Client: Which surface of the target does the binder cover?

Consultant: A largely helical face, with adjoining loops, of an Immunity protein 63 domain-containing protein from Weeksellaceae. A 64-residue minibinder lays its strands across it. Every structure and outcome here comes from computation, with no affinity measured.

Client: These are the starting sequences.

Target: MESQKLEIQINELADKIDVPLGLIPKINEANDYAKPFIDVGVGDIFYYVIRECGVEYERILYKDKDELLYRIFKDITFEMVANDELKNRNNHQDFRIILFKKQEELMRLLDDHWGGLIKSENDKYME

Binder: NSEAIEMPDGIVILLGIDLSTNRVFALIFRRYGDDDSLLSFDDRTGEFDSAEEAAEAVYEDLLR

Each round alters the best design so far and is compared with it. What happens with binder Leu15 to Arg?

Consultant: Leu15, on the second strand, only grazes target Phe95. The variant ranks far worse, with no reliable binding pose. So little contact cannot explain that; perhaps arginine disturbs the binder's own packing.

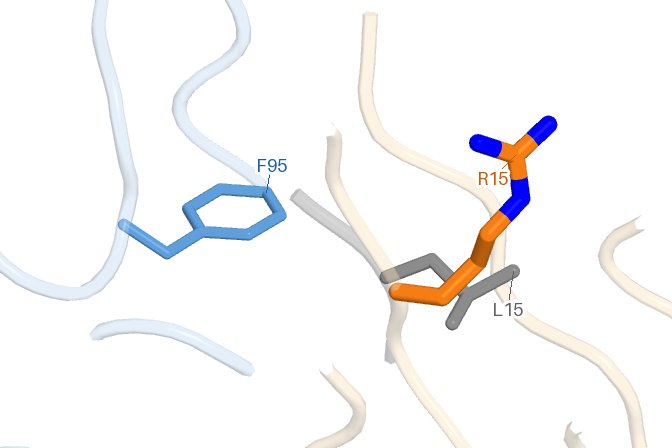
Binder Leu15 to Arg near target Phe95, with the old side chain gray, the new one orange and target residues blue. The close-ups each come from a single predicted structure, whose polar contacts are dashed; the description keeps to bonds found in a majority of the models.

Client: What about Tyr32 to Asn with Leu38 to His?

Consultant: Tyr32, on the third strand, rests against target Tyr33. Leu38, on the fourth, packs against target Phe78, Glu79 and Ala82, and its backbone hydrogen-bonds to Glu79. The pair is predicted to weaken binding sharply, leaving no dependable pose. Histidine may fit leucine's site poorly, but the effects cannot be separated.

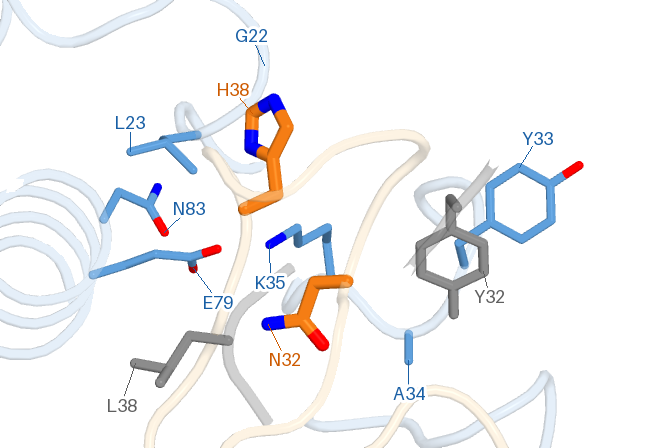
Leu38 to His and Tyr32 to Asn, overlaid on the earlier pose, near target Tyr33, Glu79 and Asn83.

Client: And Leu14 to Glu with Leu27 to Trp?

Consultant: Leu14, on the second strand, meets target Glu85, Leu86 and Phe95. Leu27, on the third, lies among target Phe78, Ala82, Phe95 and Leu99. This variant badly underperforms in silico and cannot be placed with confidence. An acid beside Glu85 could be repelled, and tryptophan could crowd the hydrophobic patch; either might suffice.

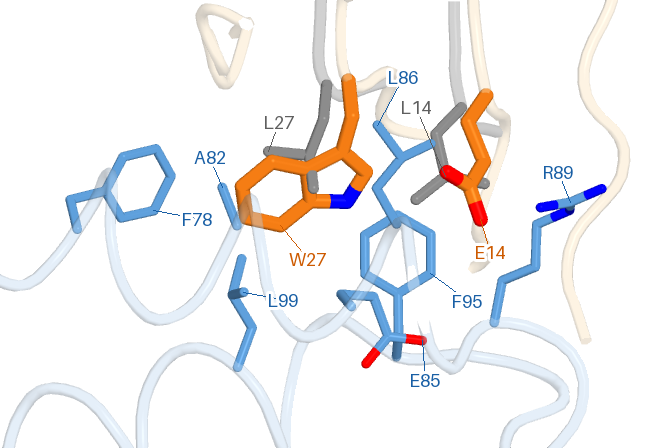
Leu27 to Trp and Leu14 to Glu, overlaid on the earlier pose, near target Phe78, Glu85, Leu86 and Phe95.

Client: How does Phe25 to Asn with Leu38 to Lys fare?

Consultant: Phe25, on the third strand, contacts target Phe95, Arg96, Leu99 and Phe100, while Leu38 sits by target Phe78, Glu79 and Ala82. The variant is far less likely to bind, by the model, and no clear pose emerges. Both substitutions put polar groups against largely nonpolar surface, a plausible shared cause.

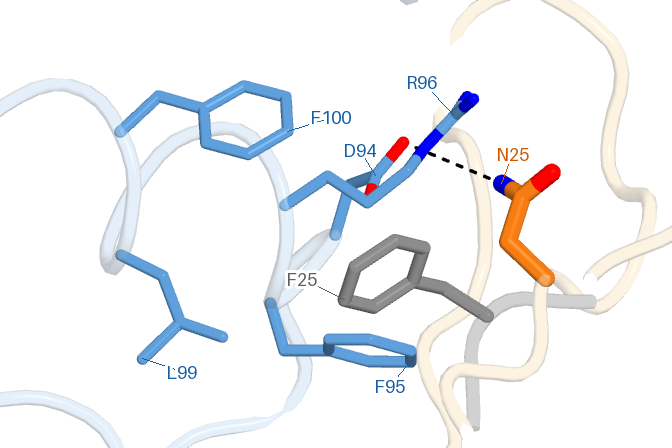
Phe25 to Asn beside target Phe95, Arg96, Leu99 and Phe100.

Client: What does Phe41 to Met do?

Consultant: Phe41, on the fourth strand, spans target Phe78 and Tyr125. The modelled interface deteriorates. Methionine keeps Phe78 but loses Tyr125, though binder Phe29 picks up target Asn83. A flexible chain probably replaces a broad ring poorly between these aromatics.

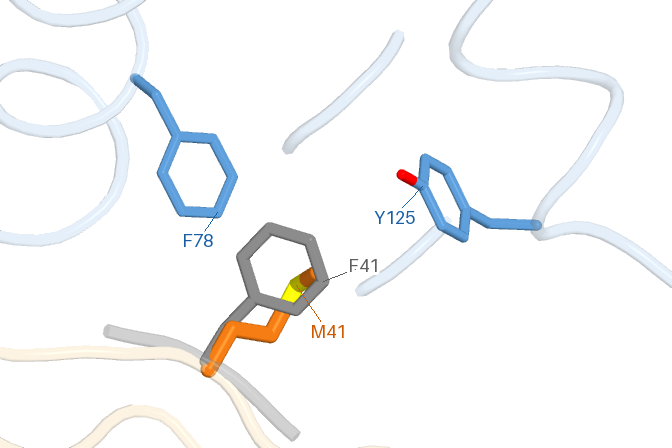
Phe41 to Met with target Phe78 and Tyr125.

Client: Take Ala4 to Tyr with Leu38 to Asn.

Consultant: Ala4, on the first strand, touches target Arg89, and Leu38 covers the Phe78 and Ala82 patch on the target. Together they rank much worse, without a trustworthy pose. Tyrosine may be too large, or asparagine too polar.

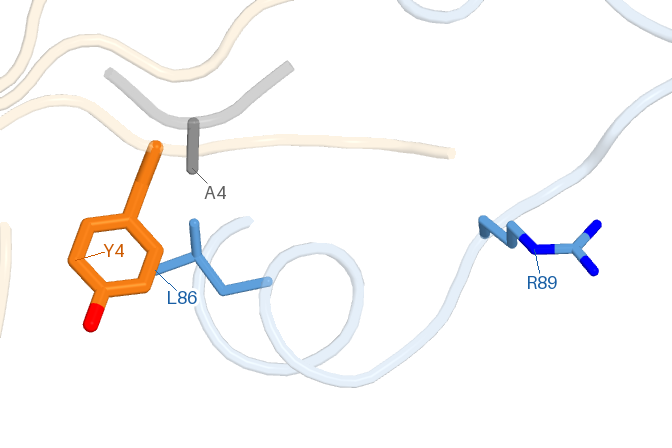
Ala4 to Tyr near target Leu86 and Arg89.

Client: What of Phe25 to Glu with Tyr32 to Val?

Consultant: Phe25 lies on the target patch around Phe95 and Phe100, and Tyr32 on target Tyr33. Predicted binding weakens greatly. Glu25 forms a salt bridge with target Arg96 and a hydrogen bond to the Phe95 backbone, but leaves Leu99 and Phe100 and approaches the like-charged Asp94. Val32 finds no stable partner, and other contacts shift, with binder Leu14 losing target Phe95. The new polar bonds apparently cannot repay the lost packing, though both substitutions may contribute.

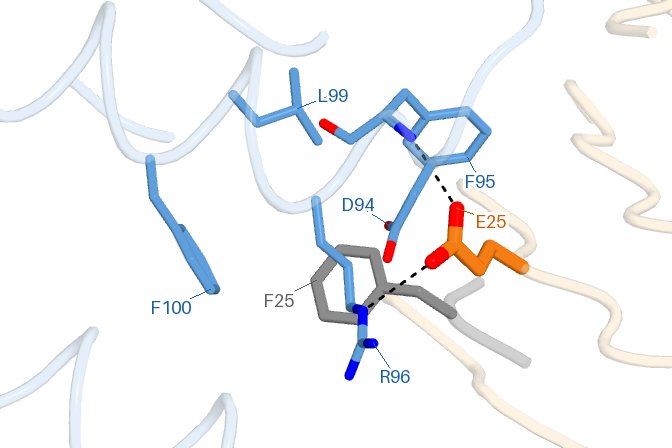
Phe25 to Glu among target Asp94, Phe95, Arg96, Leu99 and Phe100.

Client: And Ala4 to Leu with Gly16 to Arg?

Consultant: Ala4 sits against target Arg89; Gly16, on the second strand, just brushes target Gln93 and Phe95. The variant underperforms by a wide margin in silico, with no settled pose. Both positions grow, so crowding is a reasonable guess.

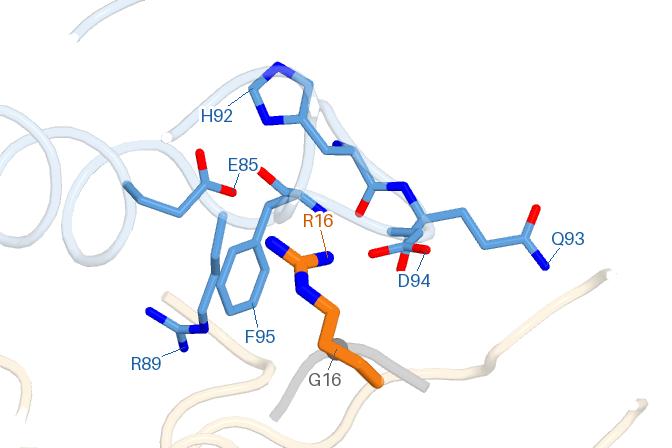
Gly16 to Arg, overlaid on the earlier pose, near target Arg89, Gln93, Asp94 and Phe95.

Client: What about Phe41 to Val?

Consultant: The ring being replaced bridges target Phe78 and Tyr125. Valine ranks worse. It holds Phe78 alone, while binder Phe29 gains target Asn83. It seems too short to reach Tyr125.

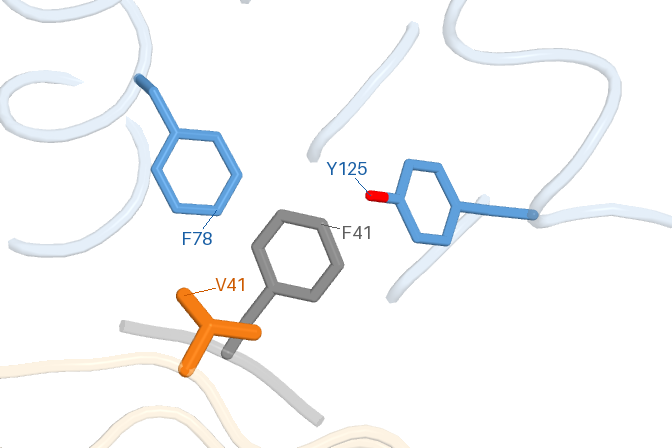
Phe41 to Val with target Phe78 and Tyr125.

Client: How about Asn1 to Lys with Phe29 to Leu?

Consultant: Asn1, at the binder's tip, lightly touches target His92 and Gln93. Phe29, on the third strand, covers target Ala82 and Leu86. The model finds this variant much less likely to bind and offers no convincing pose. Leucine may cover that helix less well, but Lys1 could also be responsible.

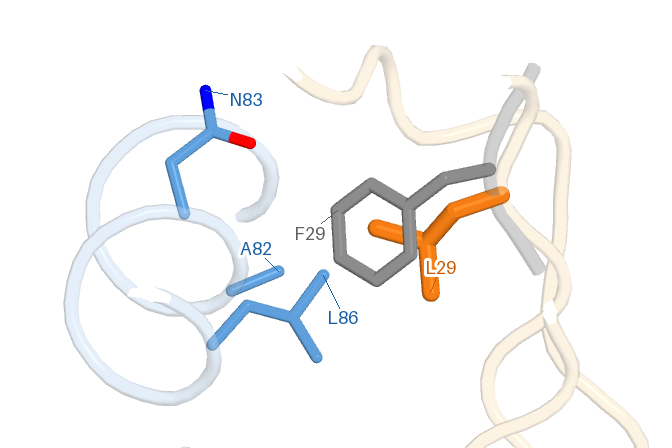
Phe29 to Leu by target Ala82, Asn83 and Leu86.

Client: And Asn1 to Phe alone?

Consultant: Asn1 has only that faint contact with target His92 and Gln93. The substitution ranks far worse, and the pose becomes uncertain. The contacts don't explain it, but it cautions against blaming Leu29 for the previous round.

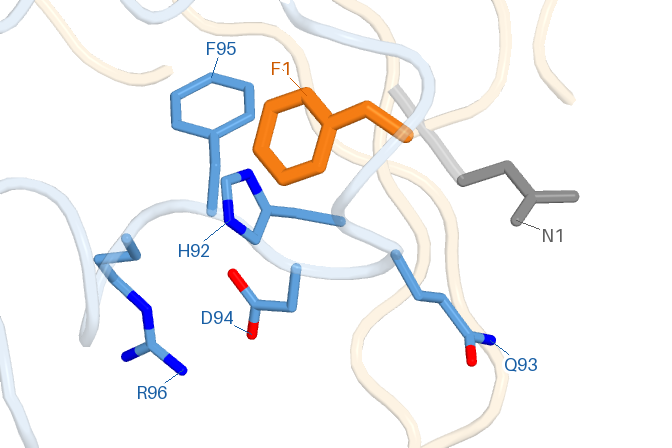
Asn1 to Phe, overlaid on the earlier pose, near target His92, Gln93 and Asp94.

Client: What does Tyr32 to Phe do?

Consultant: It removes the hydroxyl from the ring resting on target Tyr33. Predicted binding is essentially unchanged, so the starting design stays. Phe32 makes no lasting target contact, suggesting that the Tyr33 contact matters little.

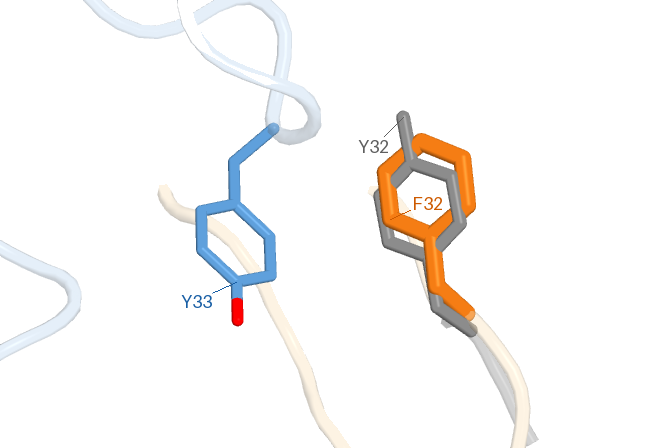
Tyr32 to Phe near target Tyr33.

Client: What about Ser2 to His?

Consultant: Ser2, on the first strand, tucks against target Phe95. The modelled interface deteriorates severely, with no well-defined pose. There may be too little room for a ring beside that target loop.

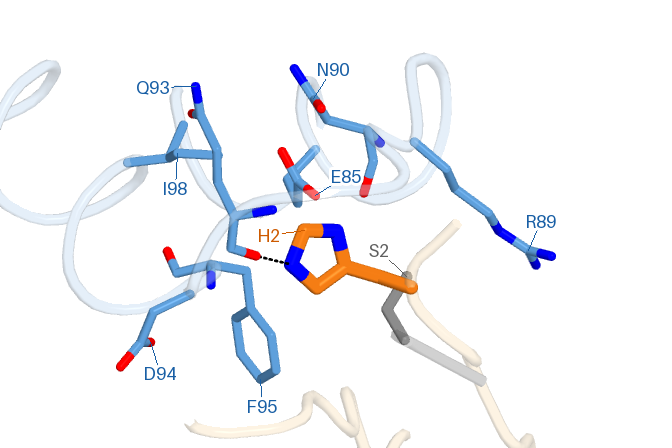
Ser2 to His near target Arg89, Gln93, Asp94 and Phe95.

Client: How does Leu15 to Val with Phe25 to Leu fare?

Consultant: Leu15 skims target Phe95, and Phe25 contacts target Phe95, Arg96, Leu99 and Phe100. The pair outperforms the starting design in silico and becomes the best design so far. Val15 still only skims Phe95; Leu25 keeps Phe95 and Arg96. Binder Asp43 gains a salt bridge with target Arg96, binder Ser2 a backbone hydrogen bond with target Gln93, and binder Phe29 a contact with target Asn83. The smaller leucine may let Arg96 settle, and valine suits strands, but neither can be credited separately.

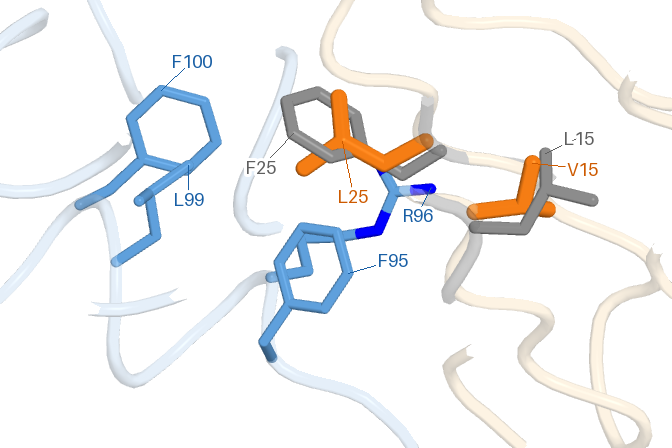
Phe25 to Leu and Leu15 to Val, with target Phe95, Arg96, Leu99 and Phe100.

Client: With both carried forward, what about Leu25 to His?

Consultant: Leu25 packs against target Phe95 and Arg96. Histidine is predicted to weaken binding. It retains both and hydrogen-bonds to Arg96, but binder Ser2 loses its bond to target Gln93, and binder Arg23 loses target Arg96 and the Lys124 backbone. As the asparagine and glutamate variants hinted, this site seems to prefer a nonpolar side chain.

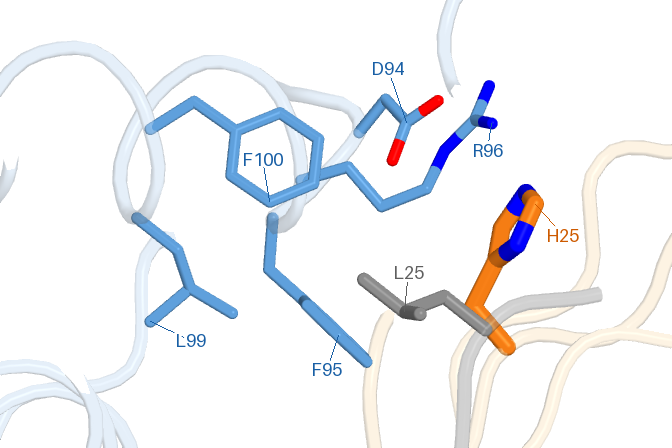
Leu25 to His among target Asp94, Phe95, Arg96, Leu99 and Phe100.

Client: And Phe41 to Ile?

Consultant: Phe41 still lies between target Phe78 and Tyr125. Isoleucine underperforms in silico. Like methionine and valine, it keeps Phe78 and drops Tyr125. The same Ser2 and Arg23 contacts vanish as in the previous round, though the binder's Asp36 backbone bonds to target Asn83. Hydrophobicity alone appears insufficient without the ring's reach.

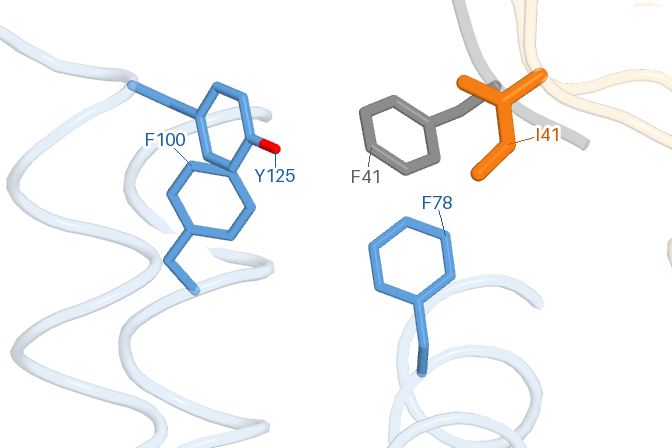
Phe41 to Ile with target Phe78, Phe100 and Tyr125.

Client: What does Leu38 to Lys do by itself?

Consultant: Leu38 fits against target Phe78, Glu79 and Ala82, with its backbone bonded to Glu79. The variant ranks far worse. Lys38 moves to target Ala34 and forms a salt bridge with Glu52, while binder Leu39 takes over the vacated patch and binder Leu14 loses target Leu86. The strand seems to rearrange to keep a leucine there, at a cost the salt bridge does not cover.

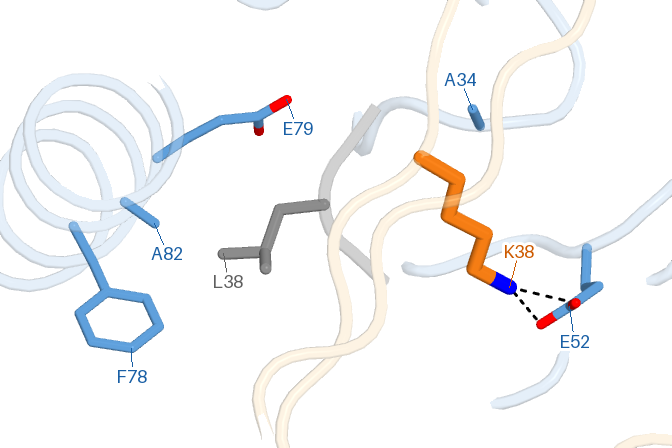
Leu38 to Lys with target Ala34, Glu52, Phe78, Glu79 and Ala82.

Client: What about Asp36 to Ala?

Consultant: Asp36, on the fourth strand, presses against target Leu86. The modelled interface improves, and the substitution is kept. Ala36 barely reaches target Asn83 and Leu86, and the binder's Ser2 bond to Gln93 and Phe29 contact with Asn83 disappear. The contacts don't explain the gain; removing a charge from beside a leucine may help.

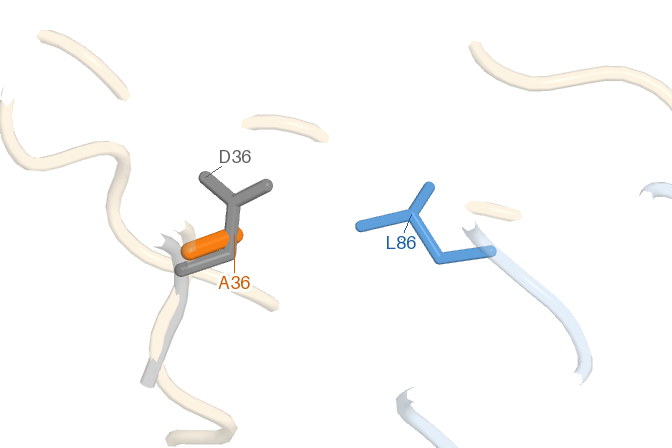
Asp36 to Ala beside target Leu86.

Client: Which design is best overall?

Consultant: The one carrying Leu15 to Val, Phe25 to Leu and Asp36 to Ala. It ranks far better than the start, and its interface is confidently predicted.

Final binder: NSEAIEMPDGIVILVGIDLSTNRVLALIFRRYGDDASLLSFDDRTGEFDSAEEAAEAVYEDLLR

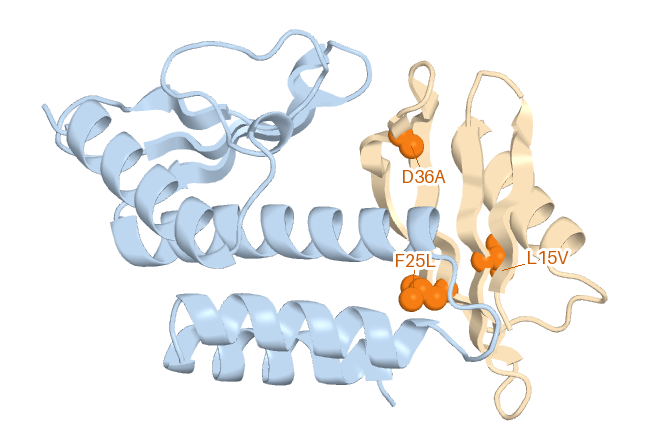
The final complex, with the target pale blue, the binder pale orange and the side chains that differ from the start as orange spheres.

Client: So what does this target want from a binder?

Consultant: The predictions favor nonpolar cover for its helical face. Binder Leu38 belongs against target Phe78 and Ala82, and Phe41 supplies the ring that reaches both Phe78 and Tyr125. Position 25 favors a hydrophobe against target Phe95 and Arg96, best seen as leucine alongside Val15. Binder Leu14, Leu27 and Phe29 complete the cover around target Ala82, Leu86 and Phe95, though each is altered only in a pair.

At the rim, the best model pairs binder Asp43 with target Arg96, and hydrogen-bonds binder Ser37 to target Lys35 and binder Arg23 to the backbone of target Lys124 and Glu127. Alanine is favored over aspartate at binder position 36, while position 32 accepts tyrosine or phenylalanine.

The predictions argue against rings at binder positions 1 and 2, arginine at 15, and probably bulk at 4 or 16. They also disfavor polar or charged side chains at 25 and 38, even ones that gain a hydrogen bond or salt bridge.